The starting design was a 90-residue helical minibinder, modelled against a polymerase nucleotidyl transferase domain-containing protein from Pseudomonadota. All the structures and effects described here were computed, with predicted complexes assessed at their interface, and none was measured.

Target sequence: MTAGEIATYLLGSCRSLEQFEAYMFGSALRGIGEDVDILVVGPGGEALLQLKRELRAAGEFLPLHVLYMLPSEERRTDFVARQKCVPLRRLMAAVES

Starting design: SRRVFEQLEALLRELGEAVKRAARDPELVDISGEAGLYLIRQEAKAKDRAAAIEALRTRLDIAESLVAGSAEGERIVAEYRRRLERIARQ

Predicted structure:
């Protein structure tokens, strides 16, 4: 599956992602390697627990490696910029256009 | 050196286990810890000791917020912050 196909699948199957900023990073963006690196940034609590259940189910079909950050953590580490993360919605939009 | 990065990884894993008992949401501690390990390992590959120490300082700040309101949790975070600063002075 391409990065855009993966993003479309995740956004369609994991409805709780609407409450998070979700990104792909790492070698999956280059079509290299097996693991699909995903970053989710957003609130904890019940929203995160539900998202974890959805991502675990999606992980049966994709080799997901999911990292989670609070918004304050992403801001402090500048992870999105440093790792050149790409929003899943941008990847999905590229396929659909 | 490699020894410092190994100490930082061990400290982060120990912190995660210790904080889980005091945190309201233990699963959030697990997921947040994975991001910390990833960052420390990236800085180890780059041989950037100062960046790795700063990554762990950020994780301690997050752990502090996850245990806010728990005296035991706050003691745990303070203990691990002291250990980190000892490592930073090596």
């Amino acid at each position: 599956m391409t990065a855009g196909e993966i993003a479309t699948y995740l956004l369609g199957s994991c409805r709780s992602l609407e409450q998070f900023e979700a990104y792909m990073f790492g070698s999956a963006l280059r079509g290299i390697g097996e693991d699909v690196d995903i970053l989710v940034v957003g609130p904890g609590g019940e929203a995160l627990l539900q998202l974890k259940r959805e991502l675990r189910a999606a992980g049966e079909f994709l080799p997901l490696h999911v990292l989670y950050m609070l918004p304050s953590e992403e801001r402090r580490t500048d992870f999105v910029a440093r790792q050149k993360c790409v929003p899943l919605r941008r990847l999905m939009a590229a396929v659909e256009s | 050196s490699r020894r410092v990065f190994e100490q930082l990884e061990a400290l982060l894993r120990e912190l995660g286990e210790a904080v889980k008992r005091a945190a309201r949401d233990p699963e959030l501690v697990d997921i947040s810890g994975e991001a910390g390990l990833y960052l420390i390992r990236q800085e180890a590959k780059a041989k950037d000791r100062a960046a790795a120490i700063e990554a762990l300082r950020t994780r301690l700040d997050i752990a502090e917020s996850l245990v806010a309101g728990s005296a035991e949790g706050e003691r745990i975070v303070a203990e691990y912050r002291r250990r980190l600063e000892r490592i930073a002075r090596q």

The binder met the target with its second and third helices. On the second, Leu28 and Ile31 rested against the target's Leu48 and Tyr68, with Ile31 also reaching Lys52. Ala35 lay against the target's Met69, Tyr38 against Phe25, Leu67, Phe79 and Gln83, and Leu39 against Met69, Thr77 and Phe79. Salt bridges flanked this largely hydrophobic stripe, joining the binder's Glu27 to Lys52 and its Glu43 to Arg82.

The third helix faced the target's helical residues Glu73 and Arg76. The binder's Thr58 touched both and Ile62 leaned on Glu73, while Arg59 paired with Glu73 and Asp61 with Arg76. Every substitution below was made in the binder, and each mutant was built on, and compared with, the best design so far.

The first mutant, Glu34Gln + Leu39Met, was predicted to leave binding about the same. Both positions lay on the second helix. Glu34 had grazed the target's Leu67, and glutamine grazed Val66 as well. Met39 kept leucine's contact with Phe79 but gave up Met69 and Thr77. Elsewhere, the binder's Leu28 reached Leu70 and its Ser32 hydrogen-bonded to Glu73, so gains and losses may have cancelled. The pair was not kept.

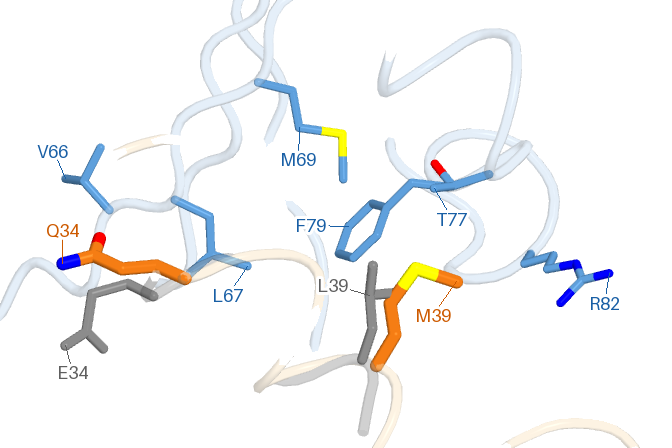
Glu34Gln + Leu39Met near Leu67, Met69, Thr77 and Phe79, with old side chains in gray, new ones in orange and target residues in blue. Each close-up shows one of several predicted models, with close polar atoms joined by dashes; the text goes by what most predictions agree on, which may be fewer bonds.

Glu43Gln also made no appreciable difference to predicted binding. Glutamine is about the size of glutamate but uncharged, and it lost the salt bridge to the target's Arg82 without finding another partner. The bridge apparently contributed little, as is common for ion pairs exposed to water. Glu43 stayed.

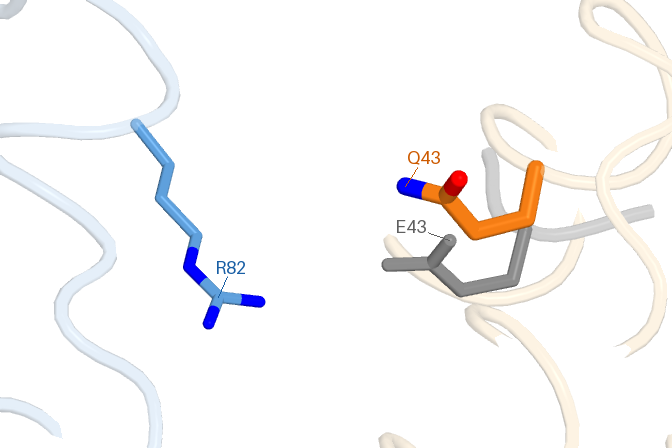
Glu43Gln beside the target's Arg82.

Ile62Gln was predicted to impair binding and was dropped. Isoleucine on the third helix had rested against the target's Glu73, whereas the glutamine mutant could not be placed reliably on the target. Although Glu73 is charged, the stem of its side chain is nonpolar, and a flexible, polar neighbour may have covered it less well.

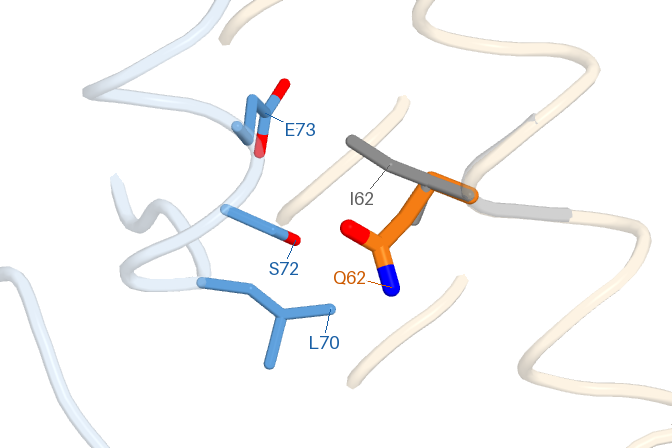
Ile62Gln, laid onto the earlier design's pose, near the target's Leu70, Ser72 and Glu73.

With Glu43Pro, predicted binding was impaired, and the substitution was discarded. In place of a complex with a salt bridge to the target's Arg82 came one of uncertain arrangement. Since glutamine had shed that bridge harmlessly, the likelier cause was the backbone: proline lacks the amide hydrogen a helix needs and may have distorted the second helix.

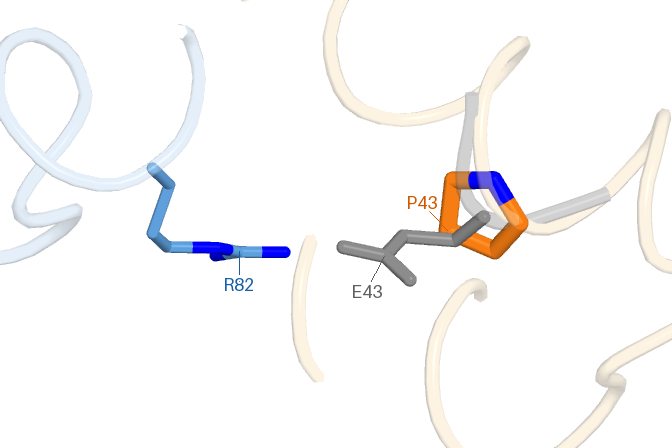
Glu43Pro beside the target's Arg82.

Ala35Arg + Arg59His was predicted to impair binding, and neither substitution was retained. Ala35 had sat against the target's Met69 and Arg59 had paired with Glu73, but the mutant gave no dependable model of the complex. A long, charged arginine could have crowded the strand carrying Met69, and histidine is shorter than arginine and mostly neutral. This mutant could not separate the two effects.

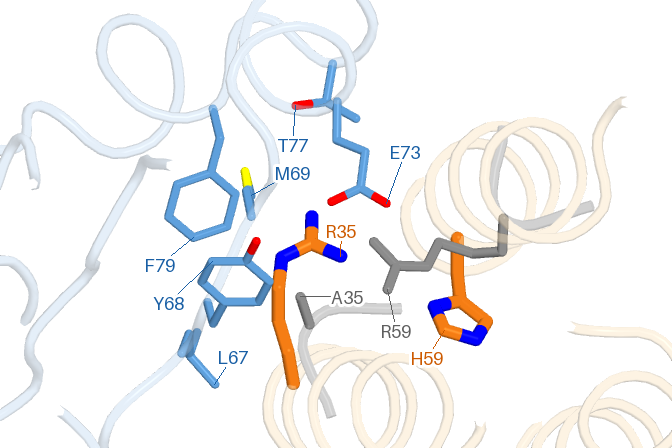
Ala35Arg + Arg59His with the target's Leu67, Tyr68, Met69, Glu73, Thr77 and Phe79.

Ala35Ile, made alone, was expected to impair binding and was set aside. Alanine's contact with the target's Met69 gave way to an uncertain placement of the whole binder. Isoleucine is hydrophobic, so its branched bulk was the more plausible problem. Where a helix lies close against a strand, there may be room for little more than a methyl group.

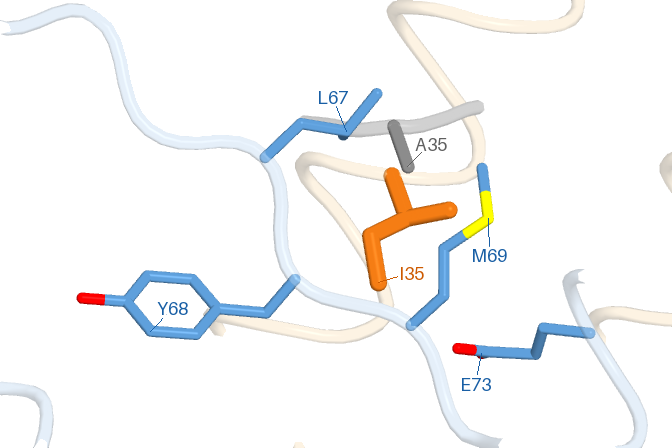
Ala35Ile facing the target's Leu67, Tyr68, Met69 and Glu73.

Ile31Met was predicted to improve binding, and it became the best design so far. Methionine touched the same target residues as isoleucine had, Leu48, Lys52 and Tyr68, so no new partner explained the gain. Its unbranched, flexible side chain may have fitted better among the leucine, the aromatic ring and the lysine's hydrocarbon stem.

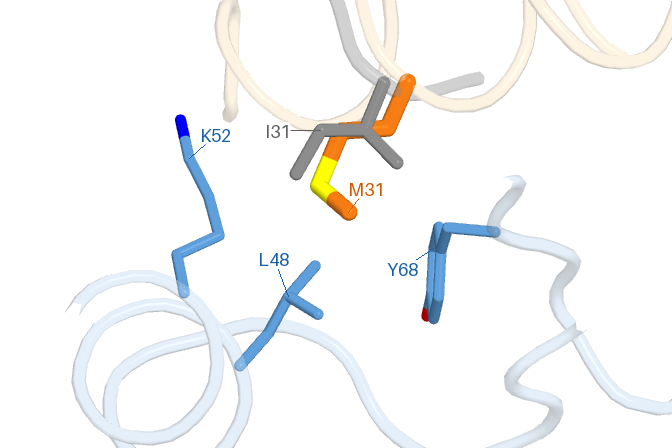
Ile31Met among the target's Leu48, Lys52 and Tyr68.

On this background, Ile62Arg was predicted to impair binding severely and was rejected. An arginine beside the target's Glu73 might suggest a salt bridge, but isoleucine's contact was replaced by no trustworthy binding arrangement at all. As with glutamine, the loss of a compact nonpolar side chain probably mattered, and opposite charge did not compensate.

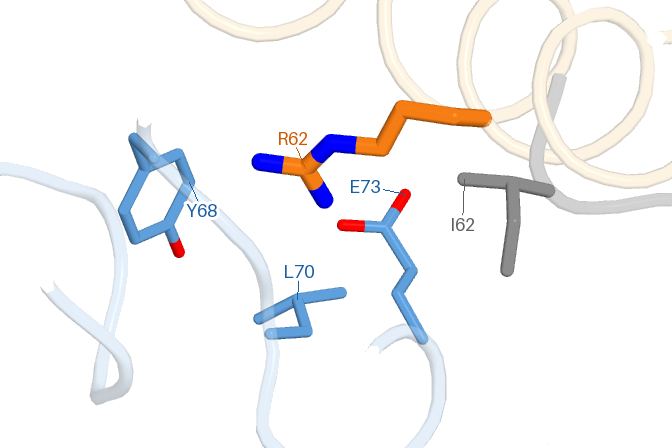
Ile62Arg near the target's Tyr68, Leu70 and Glu73.

Glu54Arg left predicted binding essentially unchanged and was not adopted. In these models, neither glutamate nor arginine at this third-helix position made a lasting contact with the target. That probably explained why even a reversal of charge was tolerated.

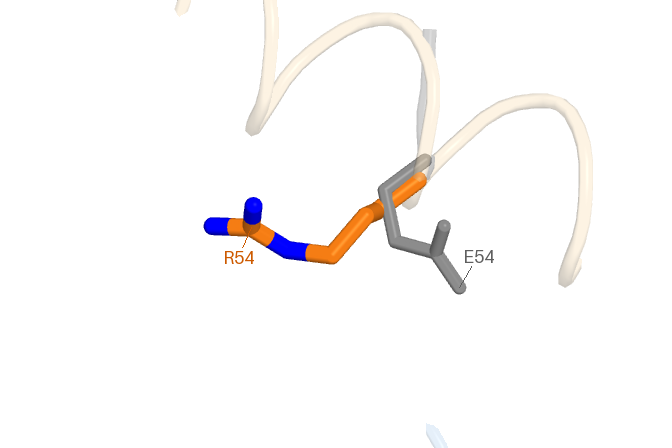
Glu54Arg, with no target residue close enough to be drawn.

Ile62Leu was computed to impair binding, so isoleucine stayed. The contact with the target's Glu73 again gave way to an unreliable placement. Leucine matches isoleucine in size and hydrophobicity but branches one carbon farther from the backbone. Together with glutamine and arginine, it suggested that this position depended on isoleucine's particular shape, and that being nonpolar was not enough.

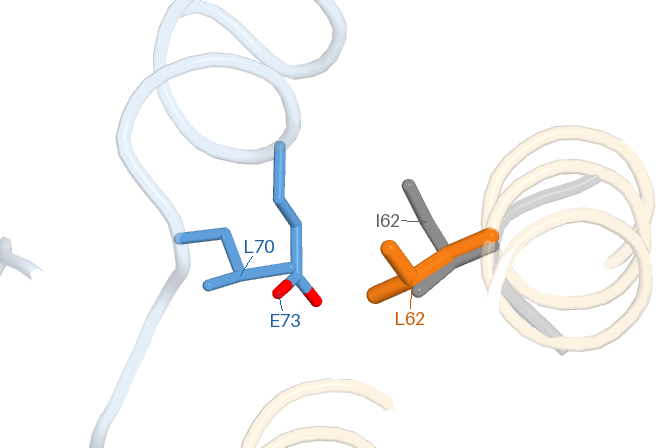
Ile62Leu, laid onto the earlier design's pose, near the target's Leu70 and Glu73.

For Ile62Arg + Ala68Lys, the prediction was a large impairment of binding, and the pair was dropped. Ile62 had touched the target's Glu73, while the binder's Ala68 lay in a loop with no steady partner. The mutant's position on the target was unresolved. Ile62Arg alone had done similar harm, so it could account for the result, and the lysine offered no evident rescue.

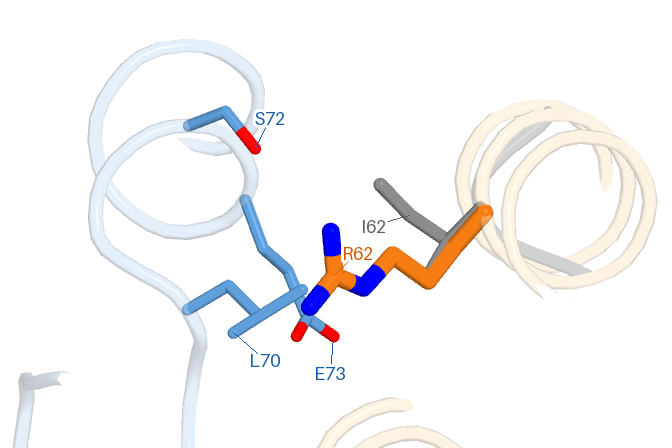
Ile62Arg from this pair, laid onto the earlier design's pose, near the target's Leu70, Ser72 and Glu73.

Gln42Leu + Ala46Arg was predicted to improve binding, and both substitutions were carried forward. Late in the second helix, Leu42 only brushed the target's Gln83, as glutamine had. Ala46 had made no regular contact, and arginine brought a positive charge near the target's Arg82, which would ordinarily be unfavorable. The binder's Leu28 also gained a contact with Leu70. The local contacts did not explain the improvement, and neither substitution could be credited alone.

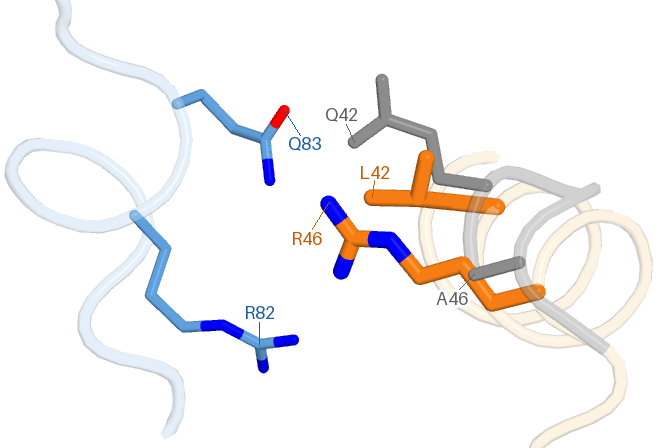
Gln42Leu + Ala46Arg beside the target's Arg82 and Gln83.

Predicted binding improved with Arg59Phe, which became the best design so far. Arginine's salt bridge to the target's Glu73 disappeared, and phenylalanine made no steady target contact. The gains came on the second helix: Ser32 hydrogen-bonded to Glu73, Leu39 regained a contact with Met69 that had lapsed, and Leu42 settled against Gln83. Removing the arginine may have freed Glu73 for the serine and let that helix seat differently.

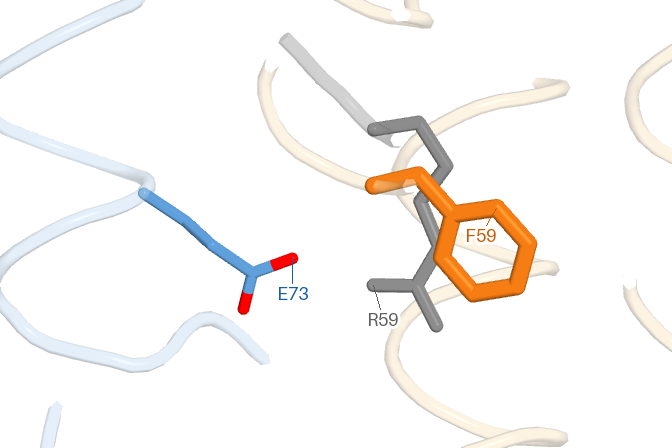
Arg59Phe and the target's Glu73.

Glu54Asp + Arg57Gln was predicted to impair binding sharply and was not kept. By this stage Glu54 formed a salt bridge with the target's Arg76, and the shorter aspartate preserved it. Gln57 lost arginine's slight touch on Arg76, and farther away the binder's Met31 lost contact with Leu48. These shifts hardly explained so large an effect. Aspartate favors helices less than glutamate does, so an unsettled third helix was one possibility.

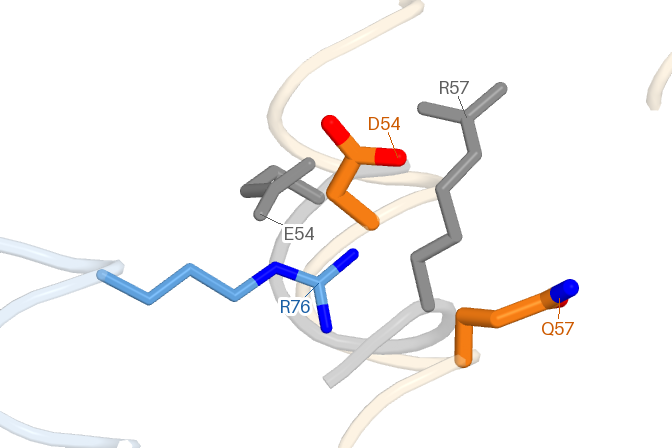
Glu54Asp + Arg57Gln near the target's Arg76.

Leu42Gln + Glu54Arg was predicted to improve binding, and the pair was adopted. The restored Gln42 lay against the target's Gln83, as leucine had. Arg54 gave up the salt bridge to Arg76 and sat near the like-charged Arg82.

Elsewhere, the binder's Tyr38 gained contact with Gln83 and its Asp61 with Arg76. Leu39 left Met69, Ile62 left Leu70, and Thr58 lost a hydrogen bond to Arg76. This mixed rearrangement offered no clear explanation. Glu54Arg had been neutral in an earlier design, so the benefit could have come from glutamine, from the combination or from the changed surroundings.

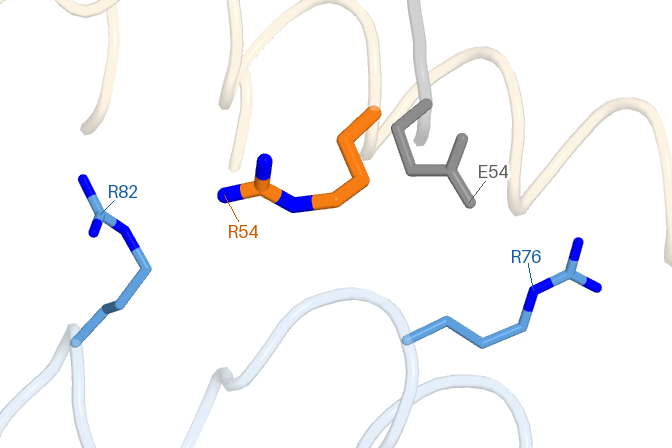
Glu54Arg from this pair, with the target's Arg76 and Arg82.

Glu34Ser had little effect on predicted binding and was not carried forward. Glutamate now rested against Leu67 on the target's strand, and the shorter serine only skimmed it. As the earlier glutamine mutant had also suggested, this position seemed to need neither its charge nor close contact.

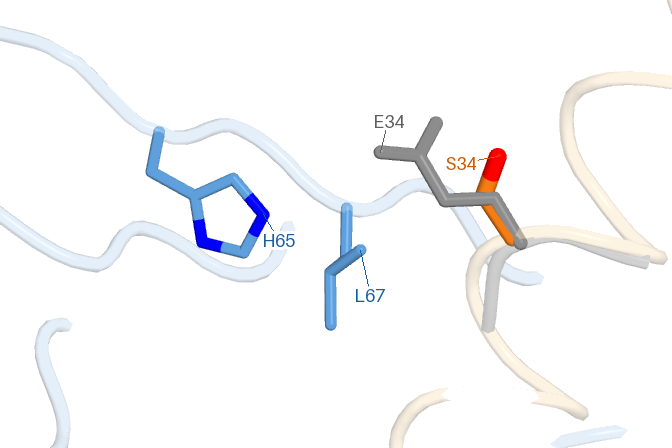
Glu34Ser near the target's His65 and Leu67.

The best design overall therefore carried Ile31Met + Ala46Arg + Glu54Arg + Arg59Phe, with position 42 back to glutamine. It was predicted to bind far better than the starting design, and its interface was modelled with confidence.

Final design: SRRVFEQLEALLRELGEAVKRAARDPELVDMSGEAGLYLIRQEAKRKDRAAAIRALRTFLDIAESLVAGSAEGERIVAEYRRRLERIARQ

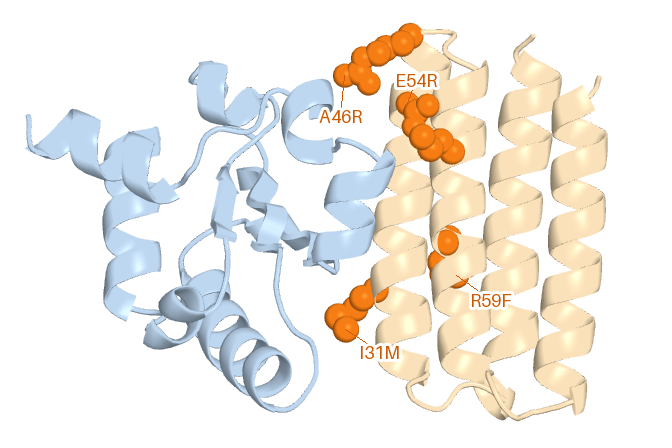
The whole final complex, with the target in pale blue, the binder in pale orange and the side chains that differ from the start as orange spheres.

For this target, the predictions favored a second helix with a closely fitted, largely nonpolar face. That meant flexible Met31 against the target's Leu48, Lys52 and Tyr68, and small Ala35 against Met69. Aromatic Tyr38 spanned Phe25, Leu67, Phe79 and Gln83, and Leu39 covered Thr77 and Phe79. On the third helix, they favored the branched shape of Ile62 against Glu73, with phenylalanine preferred to arginine at position 59. Tyr38 was never varied, so its role was inferred from contacts alone.

Polar groups completed the final model. The binder's Glu27 paired with Lys52, Ser32 hydrogen-bonded to Glu73, and Thr58 and Asp61 lay against Arg76, the aspartate forming a salt bridge. Its Glu43 and Asp48 both paired with Arg82, perhaps offsetting the nearby charges of Arg46 and Arg54. Arg46 also hydrogen-bonded to the target's Gln83 and the backbone of Arg82.

The predictions argued against extra bulk at binder position 35, proline at 43, glutamine, arginine or leucine at 62, and the combination Glu54Asp + Arg57Gln. They tolerated serine at 34 and the loss of charge at 43. On the whole, they favored preserving the close fit of the helices over preserving any one of the salt bridges tested.